Engineer: The target is a DUF2188 domain-containing protein from Cupriavidus: MGSNLHVVPYGNGWDVIHEGARYAESHHATQQAAISAATALARRKKVDLLVHAPDGSVRTFGCNVGPDLSAIAG

The starting antibody Fv, with heavy (HC) and light (LC) chains each numbered sequentially, is: VH: EVQLVESGGGLVKPGGSLRLSCAASGFTFSDYEMHWVRQAPGKGLEWVSSISDSGSDTYYADSVKGRFTISRDNSGNSLFLQMNSLRVEDTAVYYCARASATKFYGVFFYYIDNWGQGTLVTVSS VL: QSVLTQTPSASGTPGQRVTISCSGSRSKIGDNDVYWFQQFPGAAPQLLIYRNNKRPSGVPARFSGSKSDTSASLAISGLRSEDEAHYYCAADDHSRETDVFGGGTKVTVL

This is the structural model for those sequences.
Amino acid sequence: MGSNLHVVPYGNGWDVIHEGARYAESHHATQQAAISAATALARRKKVDLLVHAPDGSVRTFGCNVGPDLSAIAG
Amino acid sequence: EVQLVESGGGLVKPGGSLRLSCAASGFTFSDYEMHWVRQAPGKGLEWVSSISDSGSDTYYADSVKGRFTISRDNSGNSLFLQMNSLRVEDTAVYYCARASATKFYGVFFYYIDNWGQGTLVTVSS
Amino acid sequence: QSVLTQTPSASGTPGQRVTISCSGSRSKIGDNDVYWFQQFPGAAPQLLIYRNNKRPSGVPARFSGSKSDTSASLAISGLRSEDEAHYYCAADDHSRETDVFGGGTKVTVL
């Protein structure tokens, strides 16, 4: 049973991290790069992806439906 | 009141072993990630090791990997550090430390928030 | 040996503003959250700032933190004699799965 993935601000960039995990899977300079990596990983793990916007809002995407990067990239 | 009390320090020869203990009280010990941090006399802080709340995950500084083992007994509210193959460079005050987390949408951001008063380990011939 | 570089000392008179710097690579500073500890002589460290610029309950507002890609700063405004201590920066380094510390800065109140 896998935990859902998050794209979350960390430091001056963005982490791809499993919910509840101590340490990130990867760190990226831009949200777009983090979303791309997280979408691929979420599909492989069959988990949902939660993408945190710069304003603090959070959107959830199913593992078979990745986010539209043009709509949420920031 | 959060309290962390270290014990088990002392004088030991190079190549020897010691086991440090930390007794925790004033909080639900099993909910918290725990750390060992050391401070050589007159020097700065050096992170040594950490252990997850359940004890299932452990992490070590490169300088101690293979020689030190962190463990915990959640029913006994105790944290431990088994130190083997001790070297003169391991001489330090060893602090037990607790890490809290800020939760944000199921993601946790950890930081050390409480320290014990330390126990002195001296490694000398 | 410290992974993060701090200025070794800083001083001021009561009421002045003192700034302590902590520098490192982007992978140590910019890519991670930074926190600060205060350590009085003979005592254990105490948390002063976490997540770059947040104060835990009970820490006076005259302590503040800030960060760039390769540097973090702790500022003490309205310096008081009881602020004389060592100050350590630290980072929660996700890539190395460790915490890392600076070498410490001794603040002297003149």

Analyst: All structures and binding effects here are computed estimates, which experiments would still have to confirm.

Engineer: What does LC Glu97 to Tyr do?

Analyst: Predicted binding is essentially unchanged. Both side chains rest against target Tyr23, and the tyrosine adds a backbone hydrogen bond there, but LC Asn32 loses contact with target Tyr10. The starting Fv remains the working design.

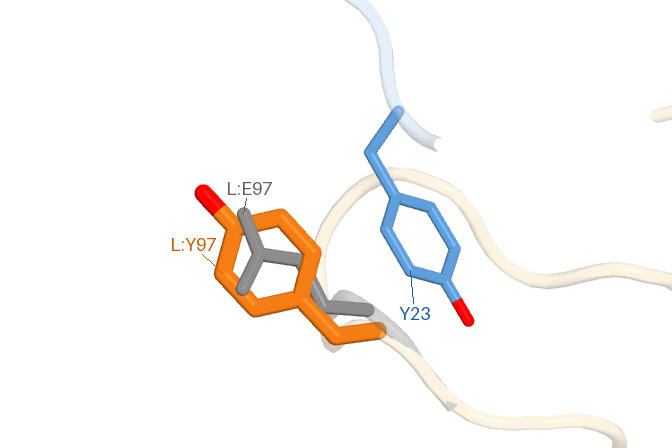
LC Glu97 to Tyr beside target Tyr23, with the old side chain gray, the new one orange and target residues blue. Dashes in these pictures mark polar contacts in a single prediction; the text follows the consensus of the predictions, so the two can differ.

Engineer: And HC Tyr105 to Thr with LC Asp99 to Glu?

Analyst: Together they are predicted to boost binding, and both enter the working design. LC Asp99 only grazes target Arg22, whereas glutamate, one carbon longer, forms a salt bridge with it and a hydrogen bond to target Tyr23. In HC CDR3, the small threonine gives up most of the tyrosine's contact with target Val58. The added reach of the acid is a plausible explanation, though this variant cannot separate the two mutations.

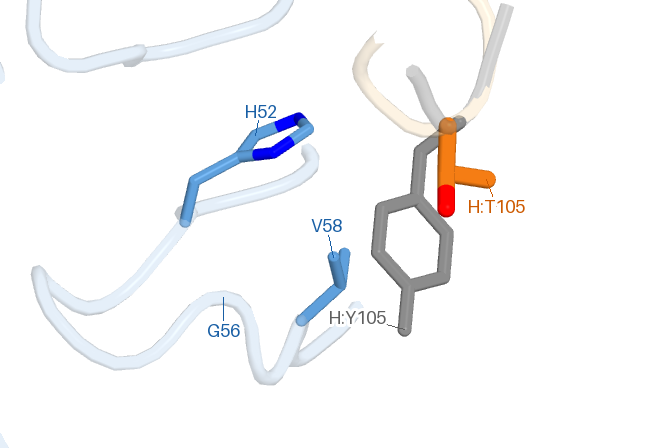
HC Tyr105 to Thr near target His52, Gly56 and Val58.

Engineer: What about HC Tyr59 to Trp plus HC Tyr110 to Asp?

Analyst: Predicted binding is far weaker, and no reliable complex emerges. Both tyrosines lie against target Arg22, and HC Tyr59 also meets target Tyr23. Tryptophan may crowd the site, or aspartate may be a poor substitute for a ring beside arginine's flat charged group.

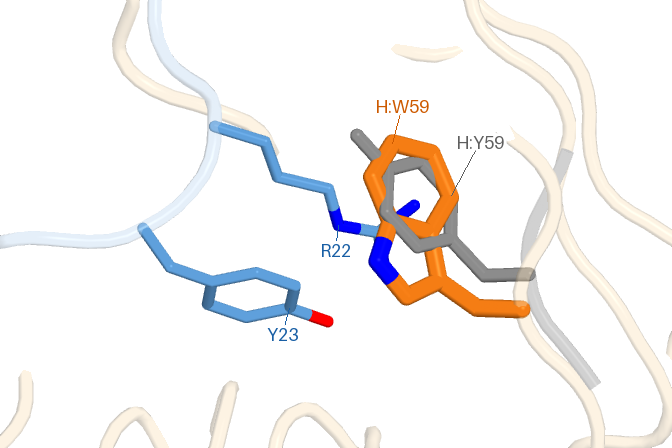
HC Tyr59 to Trp with target Arg22 and Tyr23.

Engineer: How does HC Phe108 to Leu fare?

Analyst: It is predicted to diminish binding. The phenylalanine just brushes target Ala21, and leucine has no lasting target contact. Nearby, HC Val107 replaces HC Phe104 against target Val8. These small changes don't clearly explain the loss.

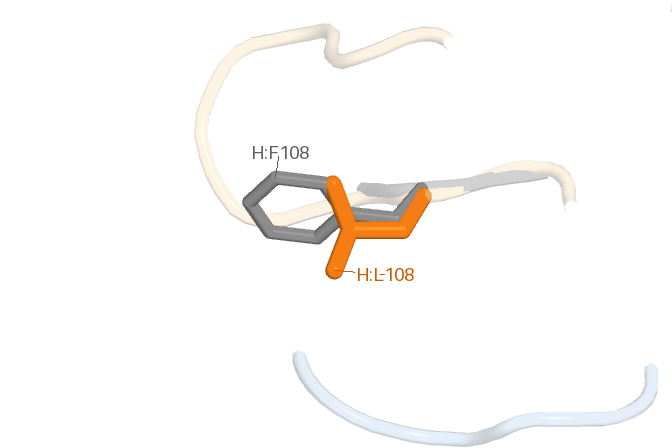
HC Phe108 to Leu, with no target residue close enough to draw.

Engineer: And LC His94 to Leu, in CDR3?

Analyst: Predicted binding is weaker. Histidine sits against target Tyr23 and hydrogen-bonds to the backbone of target Ala24. Leucine touches both but its side chain cannot make that bond, and LC Asp92 also slips off target Tyr23. In this setting, the new packing apparently doesn't cover those losses.

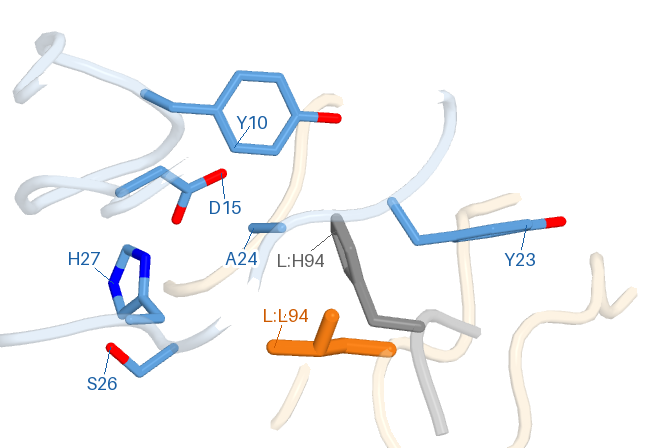
LC His94 to Leu among target Tyr10, Asp15, Tyr23 and Ala24.

Engineer: What happens with LC Asn32 to Arg, in CDR1?

Analyst: This mutation is predicted to boost binding and joins the working design. Arginine keeps asparagine's contact with target Tyr10 and adds a salt bridge to target Asp15, on a strand. The long, positive side chain probably suits this pairing of a ring and an acid. The pose also shifts, giving LC Asp33 a hydrogen bond to target Tyr10 while HC Gly106 loses its backbone bond to target Gly20.

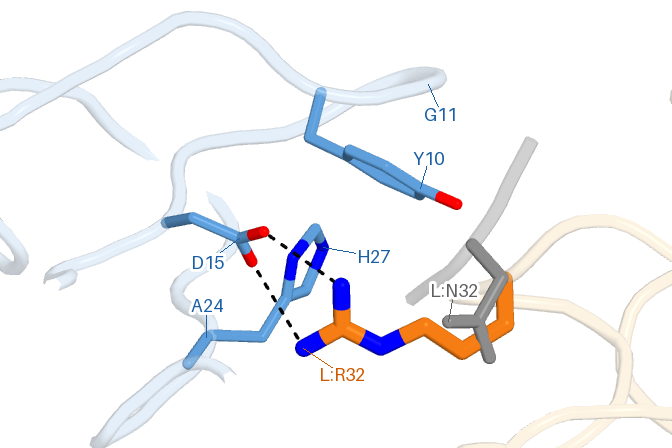
LC Asn32 to Arg near target Tyr10, Asp15 and His27.

Engineer: Suppose LC Asp31 to Ser is combined with LC His94 to Arg?

Analyst: Predicted binding becomes much weaker. Serine stays against target His27, as aspartate does. In a shifted pose, LC Arg94 keeps touching target Tyr23 and takes up target Tyr10 and Asp15, while LC Arg32 loses both. The two arginines may compete for one acid, so the new salt bridge merely replaces an existing one. The serine could contribute too.

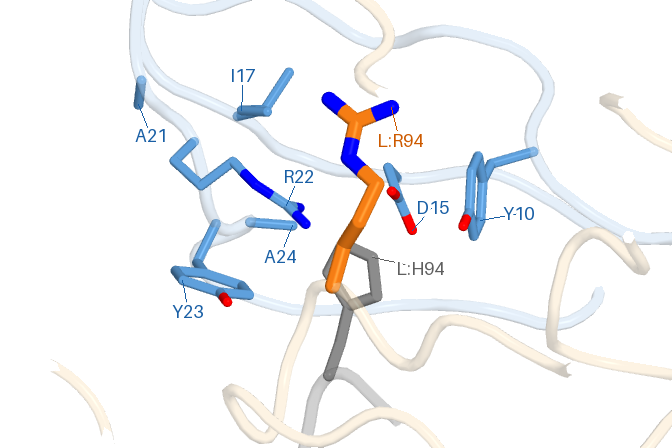
LC His94 to Arg near target Tyr10, Asp15 and Tyr23, with the old binder laid onto the new pose.

Engineer: And LC Asp31 to Thr with LC Arg32 to Tyr?

Analyst: The pair is predicted to diminish binding. Threonine preserves the contact with target His27, but tyrosine only skims target Tyr10 and Gly11, and the salt bridge to target Asp15 disappears. HC CDR3 gains contacts as the pose moves, evidently without compensating. The missing positive charge is a likely cause, although it isn't isolated here.

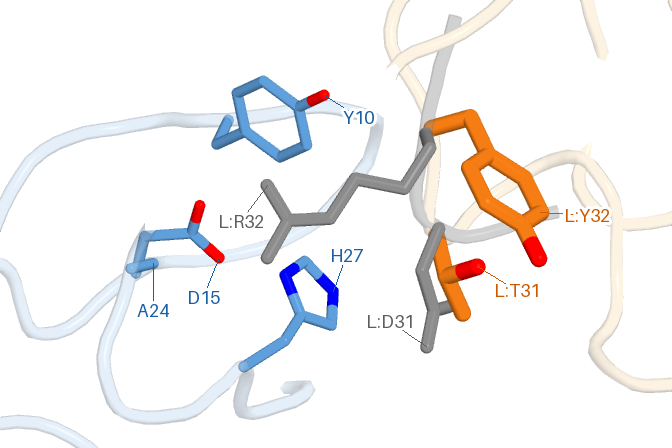
LC Arg32 to Tyr and LC Asp31 to Thr near target Tyr10, Asp15 and His27.

Engineer: What comes of HC Glu33 to Tyr and LC Glu97 to Pro?

Analyst: Predicted binding is far weaker, with no dependable placement on the target. HC Glu33, in CDR1, forms a salt bridge with target Arg22 that neutral tyrosine cannot reproduce. Proline, meanwhile, may distort the LC loop where it meets target Tyr23. Either could be responsible.

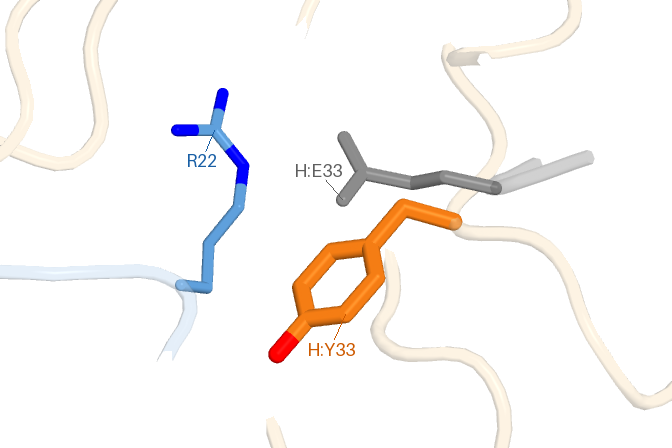
HC Glu33 to Tyr beside target Arg22.

Engineer: How does LC Glu97 to Tyr behave in the present working design?

Analyst: Here it is predicted to diminish binding. Like glutamate, tyrosine lies against target Tyr23, this time without the added backbone bond. LC Arg32 and LC Asp33 actually gain contacts, so the contacts don't account for the result.

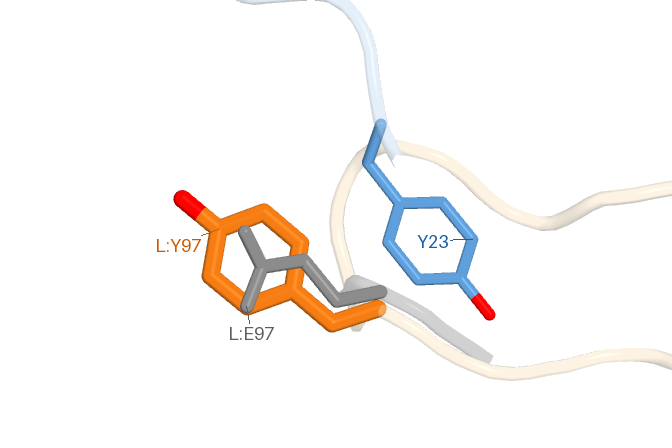
LC Glu97 to Tyr against target Tyr23.

Engineer: What about LC Glu99 to Met?

Analyst: It is predicted to diminish binding sharply, leaving the complex unresolved. Methionine has similar length but no charge, so it cannot replace the salt bridge to target Arg22 and is a poor hydrogen-bond partner for target Tyr23. As this mutation stands alone, it strongly suggests that the acidic group matters.

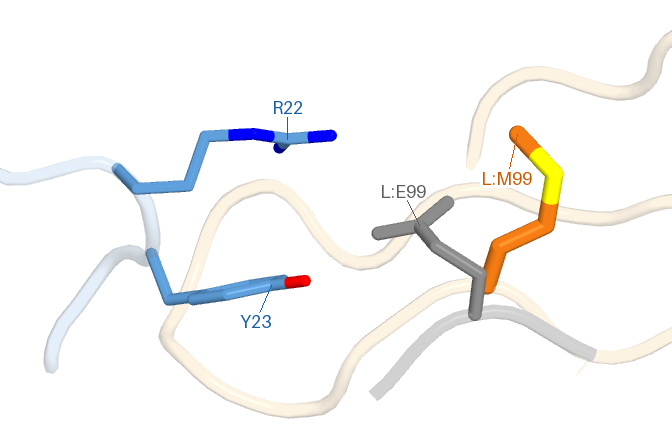
LC Glu99 to Met near target Arg22 and Tyr23, with the variant laid onto the earlier design's pose.

Engineer: And HC Glu33 to Arg together with LC Thr98 to Pro?

Analyst: Predicted binding is much weaker, and no trustworthy pose is found. A positive charge replaces an acid paired with target Arg22, probably turning attraction into repulsion. LC Thr98 hardly meets target Tyr23, but proline could bend its loop. Both variants that change HC Glu33 also carry a proline, so the blame stays uncertain.

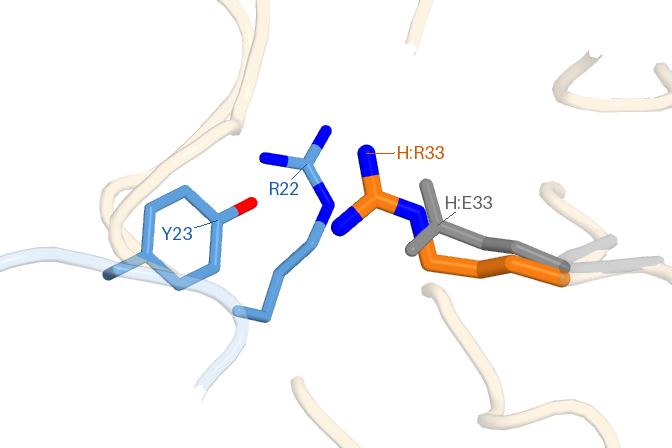
HC Glu33 to Arg near target Arg22 and Tyr23, with the variant laid onto the earlier design's pose.

Engineer: What does HC Phe108 to Asn do alongside LC His94 to Leu?

Analyst: Predicted binding is stronger, so the working design takes both. Asparagine grazes target Ala21, where phenylalanine has no stable contact by now. Leucine again covers target Tyr23 and Ala24 without histidine's hydrogen bond. HC CDR3 regains contacts with target His6 and Gly20, and HC Phe104 returns to target Val8.

Leucine's earlier predicted loss comes from a design lacking both LC Arg32 and HC Asn108. Its effect may depend on those surroundings, or the asparagine may outweigh it.

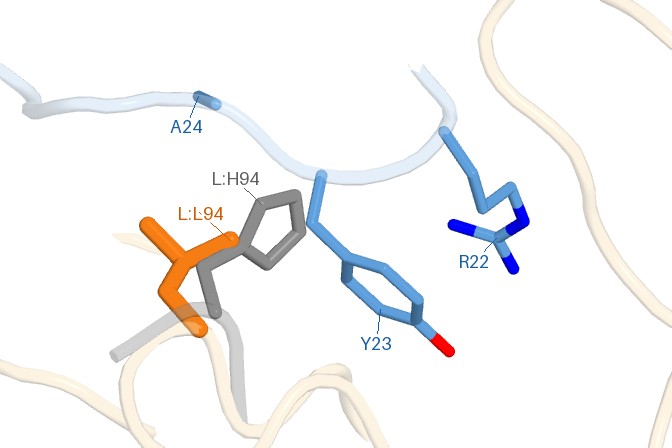
LC His94 to Leu near target Arg22, Tyr23 and Ala24.

Engineer: And LC Thr98 to Met?

Analyst: Predicted binding stays about level, and the mutation is not kept. Either side chain makes only glancing contact with target Tyr23, so the extra length seems to find nothing useful.

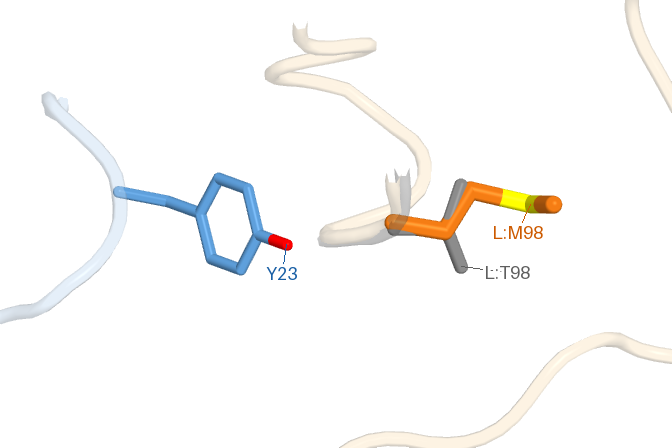
LC Thr98 to Met near target Tyr23.

Engineer: What if LC Glu97 to Tyr accompanies LC Thr98 to Met?

Analyst: Again there is little change in predicted binding, and the working design stands. LC Tyr97 rests on target Tyr23 as glutamate does, and LC Met98 stays peripheral.

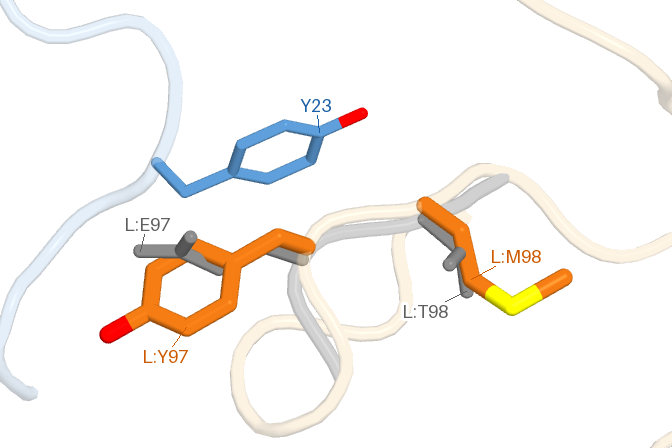
LC Glu97 to Tyr and LC Thr98 to Met beside target Tyr23.

Engineer: Which design comes out best overall?

Analyst: The one carrying HC Tyr105 to Thr, HC Phe108 to Asn, LC Asn32 to Arg, LC His94 to Leu and LC Asp99 to Glu. Its predicted binding is far stronger than the starting Fv's, with a confidently modelled interface.

Its sequence is: VH: EVQLVESGGGLVKPGGSLRLSCAASGFTFSDYEMHWVRQAPGKGLEWVSSISDSGSDTYYADSVKGRFTISRDNSGNSLFLQMNSLRVEDTAVYYCARASATKFTGVNFYYIDNWGQGTLVTVSS VL: QSVLTQTPSASGTPGQRVTISCSGSRSKIGDRDVYWFQQFPGAAPQLLIYRNNKRPSGVPARFSGSKSDTSASLAISGLRSEDEAHYYCAADDLSRETEVFGGGTKVTVL

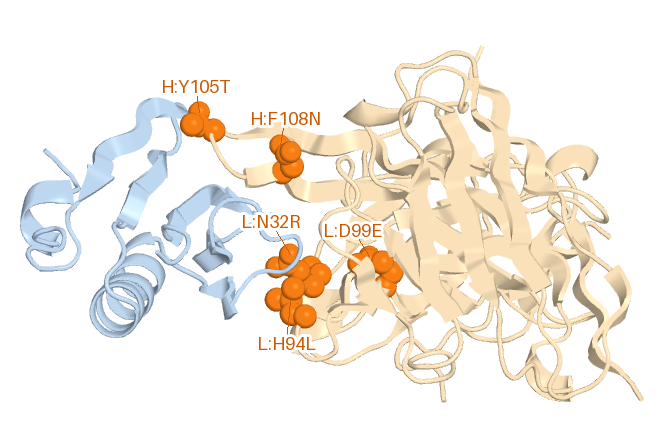
The final complex, with the target pale blue, the binder pale orange and side chains that differ from the start as orange spheres.

Engineer: So what does this target want from a binder?

Analyst: The predictions favor surrounding target Arg22, in a loop, with acids at HC Glu33, LC Asp92 and LC Glu99, and with rings at HC Tyr59 and HC Tyr110. They favor one long positive side chain, LC Arg32, against target Tyr10 and Asp15. Nonpolar packing completes the modelled interface: HC Phe104, HC Val107 and HC Phe109 cover the strands around target His6, Val8, Tyr10 and Ile17, while LC Leu94 covers target Tyr23 and Ala24.

They argue against removing the acids around target Arg22, and more tentatively against changing its flanking tyrosines, adding a second arginine near target Asp15 or putting proline at LC positions 97 or 98. Larger side chains at those two positions bring no predicted gain.